The target is a DinB family protein from Eisenbacteria bacterium.

Target sequence: MKLTGDRYEALCADLDDALRALVAPLECDPALWTRRPARRPTAWSAGGHVAHLALCLEDARAGLERALDRLRAGALPPPPRRGPLEALFVRIAVQGGRLPRGGRTSPAFEPPAQATREDVLARLAREGRRHRALGLALAPSDRDRLWAPNPFRTSWHYRLPEMVRMHAVHARHHAALVRDIAAG

Starting binder: MRRIIQFLLDVIEQFMKLLFGDDDDDDDYGLYDDEEFMKLFKKRLKKERKLADIDVDEALEEFKDLVKDIDEEDEESLIDFMEDIFGDEGE

Predicted complex (target, then binder):
């Protein structure tokens, strides 16, 4: 996806909106934080979904910061060429905003049992701001040169603007799951 | 949503467990590398295209419009793929 300078800020604003949608039910009802789906006692709580998102953003941000160090050192290769499957998936995520229902997460992204609500919400907000800052540290033409592996299929990759867009799609996916728990 | 996009999303969703795994599976995923998955995906798309009675010219036009503003390297690869699925050739 090719972006103008205004479009990066729009992508970051959309991520902020998606993160607000994810957390809004829990701000209205703090008891929801520990609630699980009634029919699935081993499924994540609503707070677990938020903690999962915080871990994913943190991992992606750390990967992008390492890539930025390599870019500045002249050691980051261009983004890899995509085969048609990866290219199609990236394009569809941008257009359709869909993630697979029931897709597995790796153990690295499982929500920790000990995470407090305050710490998770602070981490989530911080990592959203950090993604914005990463792009602002780059000239607009360089934002497509920064890339990191896709956290869910590491032979694939995202460029910085694509990663921000995917975070918003991912956050809305989990926001829907949180709303389902809240409803009942 | 454009008809071609909805068609692609519907078929991809059926195959997502093969790409990203399943909530209930305790084993490692990655049963298929991209090339193996692509063979199965193309075969299923060709079957579903015929069953859905999709207008080939309309689908190709929608797809070219969908990809017109992506990187030239990705665009060429995607157009070739979609012409294989929706082109004149039948198998």
């Amino acid at each position: 996806m090719k972006l103008t300078g205004d479009r990066y800020e729009a992508l970051c604003a959309d991520l902020d909106d998606a993160l607000r949608a994810l957390v809004a039910p829990l701000e209205c009802d703090p008891a929801l934080w520990t609630r699980r789906p009634a029919r699935r006692p081993t499924a994540w709580s609503a707070g677990g979904h938020v903690a999962h998102l915080a871990l994913c953003l943190e991992d992606a941000r750390a990967g992008l910061e390492r890539a930025l160090d390599r870019l500045r050192a002249g050691a980051l290769p261009p983004p890899p060429r995509r085969g048609p499957l990866e290219a199609l998936f990236v394009r569809i995520a941008v257009q359709g905003g869909r993630l697979p229902r029931g897709g597995r997460t790796s153990p690295a992204f499982e929500p920790p049992a000990q995470a407090t609500r305050e710490d998770v919400l602070a981490r989530l907000a911080r990592e959203g701001r950090r993604h914005r800052a990463l792009g602002l540290a780059l000239a607009p033409s360089d934002r497509d040169r920064l890339w990191a592996p896709n956290p869910f299929r590491t032979s694939w990759h995202y460029r910085l603007p694509e990663m921000v867009r995917m975070h918003a799609v991912h956050a809305r996916h989990h926001a829907a799951l949180v709303r389902d728990i809240a409803a009942g | 949503m454009r008809r071609i996009i909805q068609f692609l999303l519907d078929v991809i969703e059926q195959f997502m467990k093969l790409l990203f795994g399943d909530d209930d599976d305790d084993d490692d995923y990655g049963l298929y590398d991209d090339e193996e998955f692509m063979k199965l995906f193309k075969k299923r798309l060709k079957k579903e295209r015929k069953l859905a009675d999709i207008d080939v010219d309309e689908a190709l036009e929608e797809f070219k419009d969908l990809v017109k503003d992506i990187d030239e390297e990705d665009e060429e690869s995607l157009i070739d793929f979609m012409e294989d699925i929706f082109g004149d050739e039948g198998e």

All structures and binding outcomes here are computed predictions, and none comes from an experiment.

## Mutant 1

Problem: The starting binder, our first parent, has no reliable modelled position on the target, so its contacts are unknown. What does Leu19→Gln + Asp23→Glu, in helix 1 and the following loop, do?

Solution: The pair is predicted to be harmful. This mutant cannot be placed reliably either, so contacts offer no explanation. The parent stays.

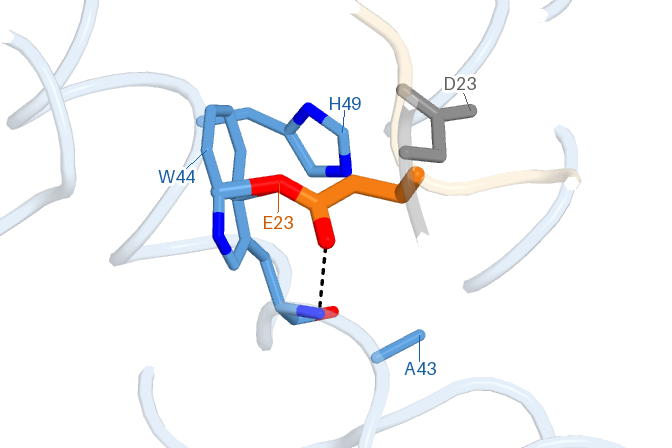
Asp23→Glu near target Ala43, Trp44 and His49, with the parent overlaid on the mutant's pose (old side chain gray, new orange, target residues blue). Each close-up shows one of several predicted models, with close polar atoms joined by dashes; some don't hold up in repeat predictions, and the text doesn't count them.

## Mutant 2

Problem: Binder Leu9 (helix 1) and Ser77 (helix 4) likewise have no known partners. How does Leu9→Glu + Ser77→Thr fare?

Solution: This mutant is expected to be a far stronger binder and becomes the parent. Glu9 forms a salt bridge with target Arg98, while Thr77 rests against target Gly83 and Pro84. Charge pairing and the added methyl group may both help, but their effects cannot be separated.

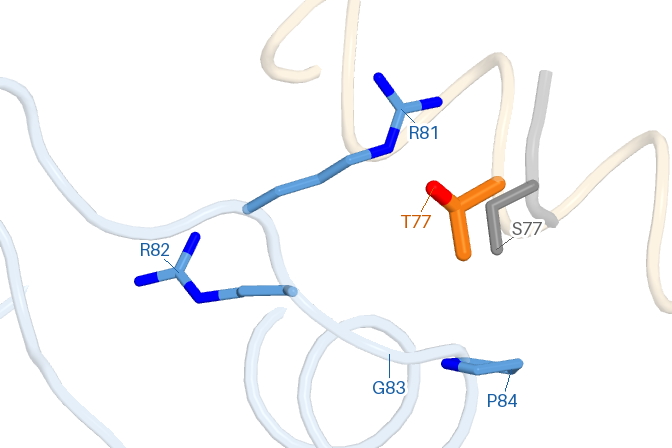
Ser77→Thr beside target Arg81, Arg82, Gly83 and Pro84.

## Mutant 3

Problem: Binder Ile12 (helix 1) lies against target Leu88 and Ile92, and loop residue Asp22 grazes target Gly102 and Arg104. What follows from Ile12→Leu + Asp22→Glu?

Solution: The substitutions are predicted to be harmless, and the parent stays. Leu12 retains only target Ile92, Glu22 grazes the same residues, and binder Asp74 stops packing against target Arg82. Conserving each side chain's character probably limits the effect.

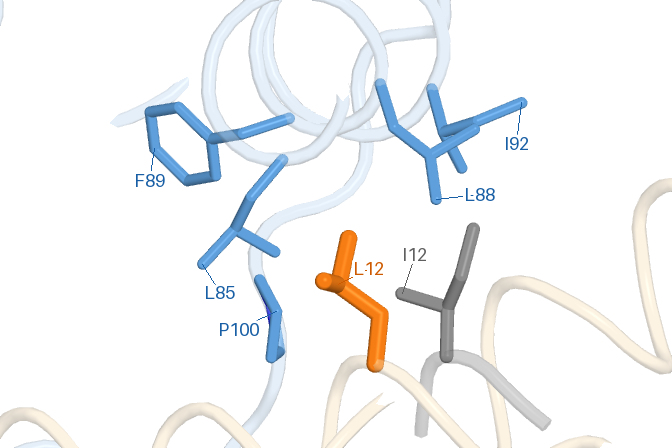
Ile12→Leu with target Leu88, Ile92 and their neighbors.

## Mutant 4

Problem: In binder helix 4, Glu73 brushes target Arg81 and Phe81 leans on target Pro84. What about Glu73→Trp + Phe81→Tyr?

Solution: A far weaker binder is expected, and it is dropped. No dependable pose remains. Losing an acid near arginine, adding bulk or placing a hydroxyl at a nonpolar contact could each be responsible.

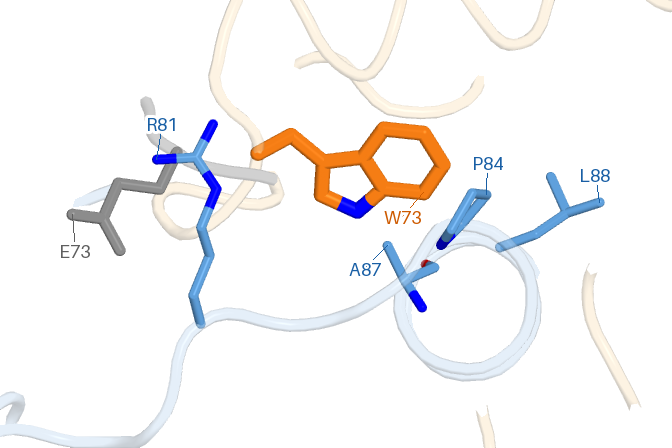
Glu73→Trp, overlaid on the parent's pose, near target Arg81 and Pro84.

## Mutant 5

Problem: Asp71, in a binder loop, lies against target Arg159 and forms a salt bridge with it. What does Asp71→Val do?

Solution: It is predicted to be very harmful and is not kept. The binder loses its defined placement, likely because valine cannot pair with arginine's positive charge.

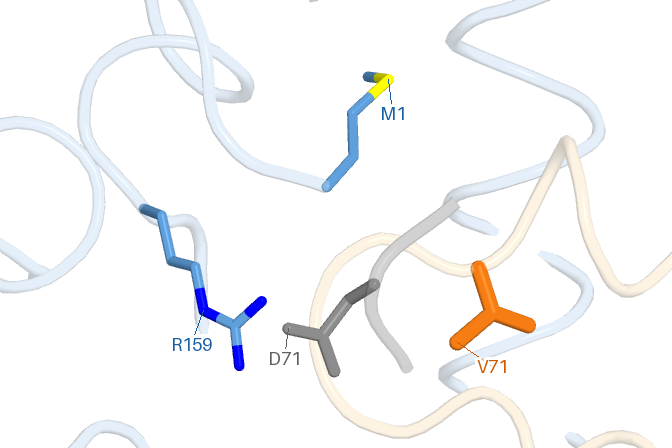
Asp71→Val, overlaid on the parent's pose, with target Met1 and Arg159.

## Mutant 6

Problem: Binder loop residue Gly21 skims target Gly102, Gly103 and Arg104, while Leu78 (helix 4) nestles against target Pro84, Ala87 and Leu88. How does Gly21→Gln + Leu78→Phe compare?

Solution: The mutant is expected to be a much weaker binder, so the parent stays. Its position becomes uncertain. Phenylalanine may crowd the target helix, or the loop may need glycine's flexibility.

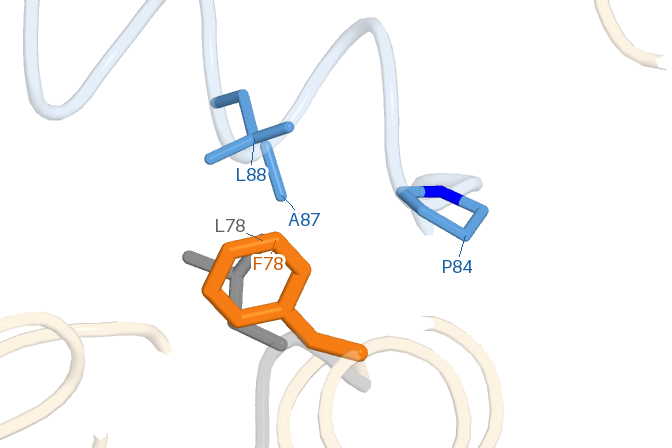
Leu78→Phe with target Pro84, Ala87 and Leu88.

## Mutant 7

Problem: Binder Phe20 (helix 1) meets target Phe89, Phe152 and Trp156, and Glu76 (helix 4) makes a salt bridge to target Arg81. What results from Phe20→Lys + Glu76→Thr?

Solution: This pair is predicted to be severely harmful and is rejected. No trustworthy pose emerges. Putting a charge among aromatic rings and removing a charge pair are both plausible causes.

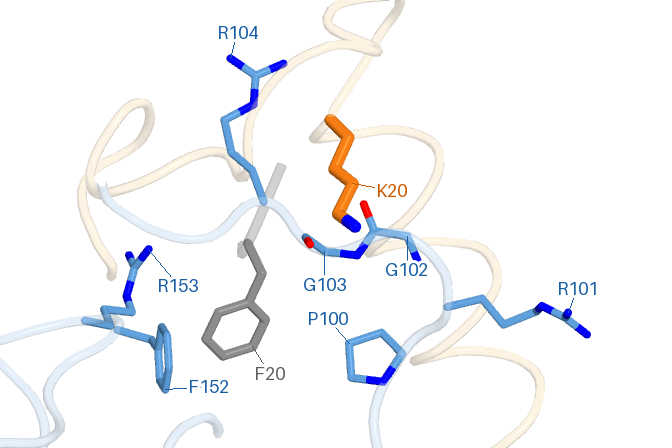
Phe20→Lys, overlaid on the parent's pose, near target Pro100 to Arg104, Phe152 and Arg153.

## Mutant 8

Problem: In a binder loop, Tyr29 and Asp33 lightly touch target Arg104 and Arg153, respectively. What is the effect of Tyr29→Phe + Asp33→Ser?

Solution: The change is predicted to be harmless, and the parent is retained. Phe29 has no lasting contact, Ser33 still brushes target Arg153, and binder Glu9 gains packing against target Arg98. The original contacts were probably too marginal to matter.

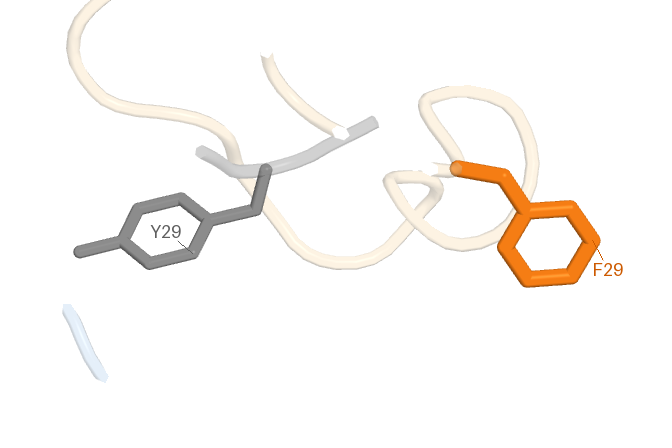
Tyr29→Phe, with the parent overlaid on the mutant's pose and no target residue close enough to draw.

## Mutant 9

Problem: Binder Phe41 (helix 2) sits against target Leu85 and Leu88, whereas Glu72 (helix 4) has no consistent target partner. How does Phe41→Ala + Glu72→Ala fare?

Solution: An about equally strong binder is expected, so the parent stays. Neither alanine holds a contact. Binder Leu19 loses target Leu85, and binder Asp34 its hydrogen bond to target Ser155. New packing of binder Glu9 and Glu73 against target Arg98 and Arg81, respectively, may compensate.

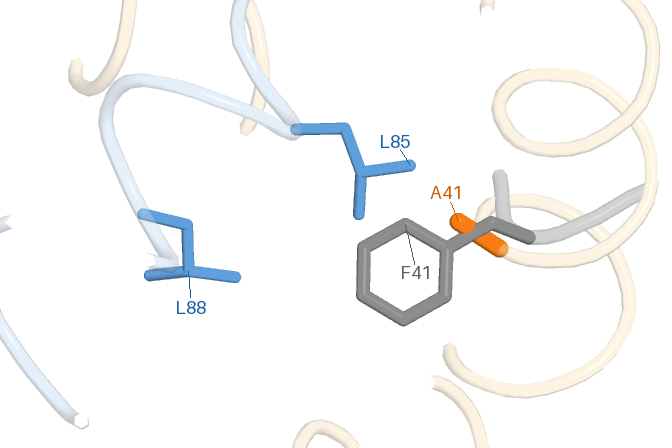
Phe41→Ala beside target Leu85 and Leu88.

## Mutant 10

Problem: In binder helix 4, Glu76 pairs with target Arg81, and Leu78 contacts target Pro84, Ala87 and Leu88. What does Glu76→Leu + Leu78→Phe do?

Solution: The combination is predicted to be very harmful and is discarded. The binder cannot be placed with confidence. A lost salt bridge would echo mutant 7, and crowding would echo mutant 6, but neither position is tested alone.

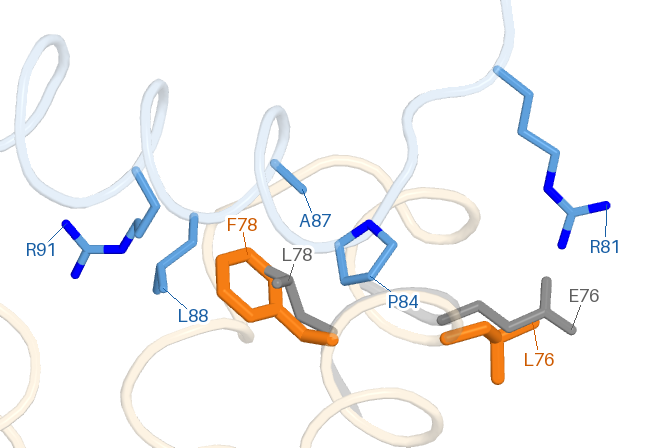
Glu76→Leu + Leu78→Phe with target Arg81, Pro84, Ala87, Leu88 and Arg91.

## Mutant 11

Problem: Binder loop residue Asp23 just reaches target Gly102 and Arg104. What happens with Asp23→Glu alone?

Solution: It is predicted to be harmless, and the parent is unchanged. Glu23 settles against target Gly102 with a hydrogen bond between their backbones. Such a bond between loops may gain little over bonding to water.

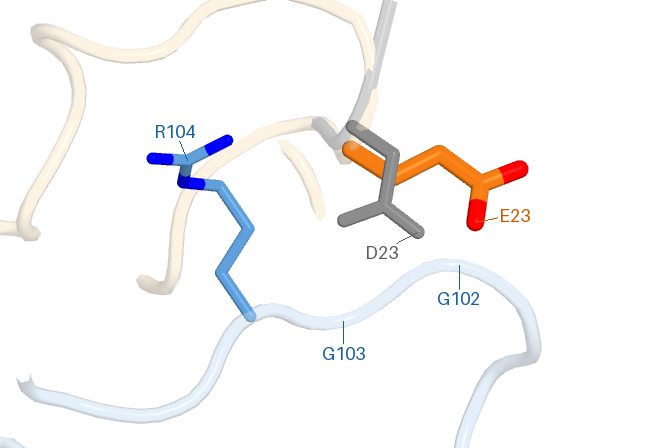
Asp23→Glu near target Gly102, Gly103 and Arg104.

## Mutant 12

Problem: Binder Leu8 (helix 1) rests on target Leu88. How does Leu8→Trp compare?

Solution: The substitution is predicted to be very helpful, and this mutant becomes the parent. Trp8 itself makes no stable target contact. Binder Phe15 now engages target Leu85, Leu88 and Phe89, while binder Met16 leaves target Phe89 and Pro100, and binder Leu19 leaves target Leu85. The benefit seems indirect, perhaps through a reseating of helix 1.

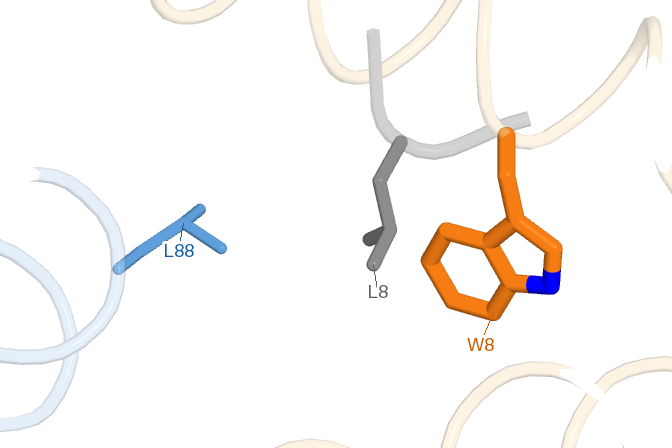
Leu8→Trp with target Leu88.

## Mutant 13

Problem: Binder Val67 (helix 3) makes glancing contact with target Arg91. What follows from Val67→Phe?

Solution: A far weaker binder is expected, and the parent stays. Phe67 presses on target Leu88 and Arg91, and binder Phe15 and Met16 reach target Ile92, but binder Asp69 loses its backbone hydrogen bond to target Gln95. Despite the extra packing, the ring may displace the neighboring binder loop.

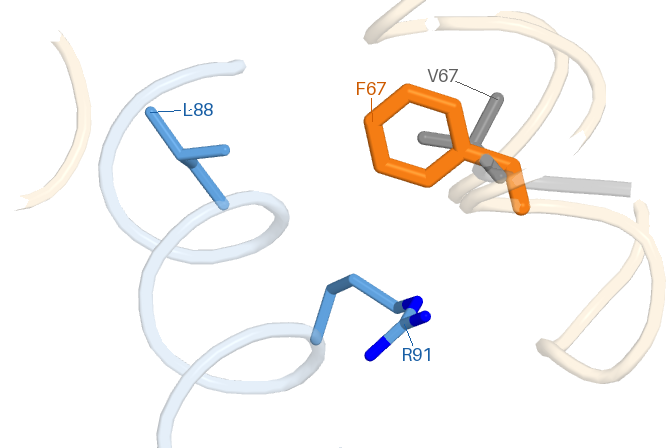
Val67→Phe beside target Leu88 and Arg91.

## Mutant 14

Problem: Binder Glu9 forms its salt bridge with target Arg98, and Phe37 (helix 2) touches target Leu85 and Trp156. What about Glu9→Leu + Phe37→Tyr?

Solution: Together they are predicted to be very harmful and are not kept. Leu9 touches target Arg98 without pairing charges, and Tyr37 shifts to target Arg153. Helix 1 contacts also rearrange: binder Ile12 and Met16 gain partners, while Phe15, Leu19 and Phe20 lose some. The missing salt bridge or the relocated ring could explain the result.

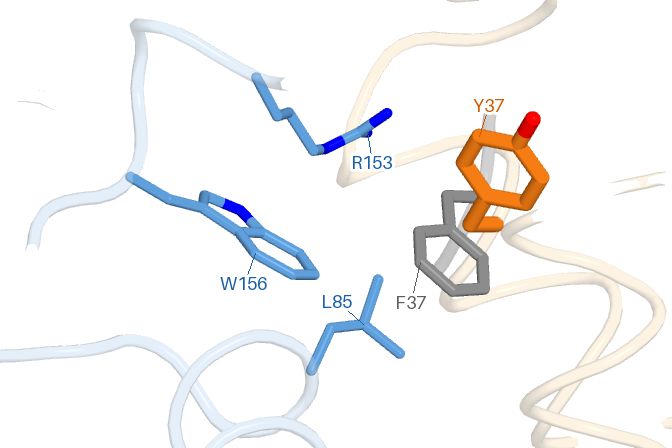
Phe37→Tyr with target Leu85, Arg153 and Trp156.

## Mutant 15

Problem: Binder Phe15 (helix 1) spans target Leu85, Leu88 and Phe89. What does Phe15→Leu do?

Solution: This mutant is expected to be a much weaker binder and is set aside. Leu15 touches target Leu88 and Ile92. Binder Phe20, Phe37 and Phe41 lose target Leu99, Trp156 and Leu85, respectively, though binder Asp23 gains target Arg101 and binder Asp34 gains target Leu85. The broad ring probably supports the surrounding hydrophobic cluster better than leucine can.

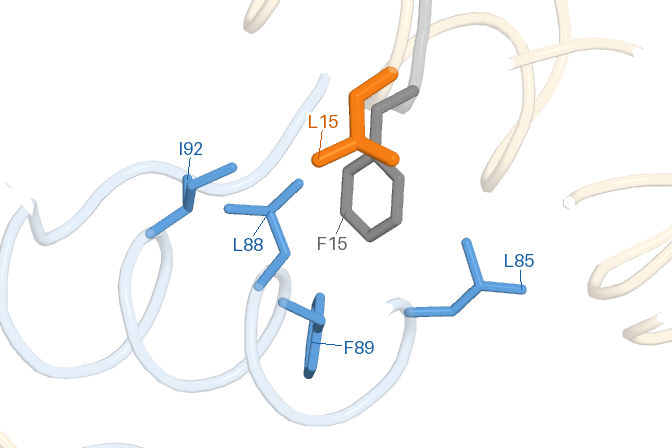
Phe15→Leu among target Leu85, Leu88, Phe89 and Ile92.

## What the predictions favor

The best design is mutant 12, which carries Leu8→Trp + Leu9→Glu + Ser77→Thr and is expected to be a far stronger binder than the start.

Final binder: MRRIIQFWEDVIEQFMKLLFGDDDDDDDYGLYDDEEFMKLFKKRLKKERKLADIDVDEALEEFKDLVKDIDEEDEETLIDFMEDIFGDEGE

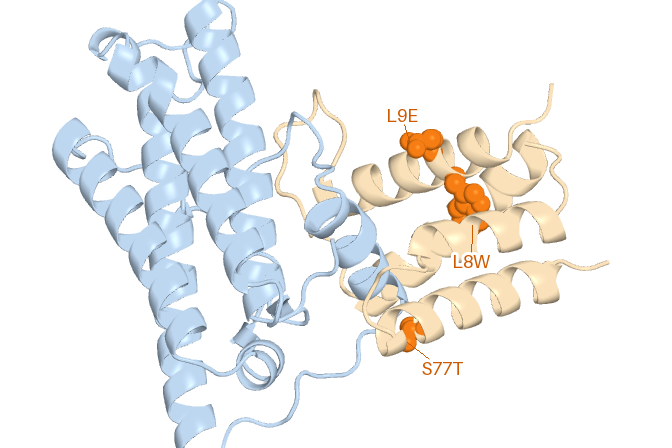
The final complex, with the target pale blue, the binder pale orange and side chains that differ from the start as orange spheres.

The predictions favor nonpolar side chains over the target helix bearing Pro84, Leu85, Leu88 and Phe89. Binder Phe15 has the clearest support, and Trp8 appears to help indirectly. Evidence for binder Phe20, Phe37, Thr77, Leu78 and Phe81 comes only from paired substitutions, while Phe41 seems dispensable, at least before Trp8 is added.

Around this patch, the predictions favor acids facing the target's arginines. Binder Asp71 with target Arg159 is the best-supported pair. In the final model, binder Glu9, Asp34, Glu73 and Asp74 also pair with target Arg98, Arg153, Arg81 and Arg82, respectively.

Mild changes at binder loop positions 22, 23, 29 and 33 make little predicted difference. The changes to avoid in the binder are removing the acid at 71, replacing the ring at 15 with leucine and putting a bulky ring at 67, and probably also a ring at 78 or a charge at 20.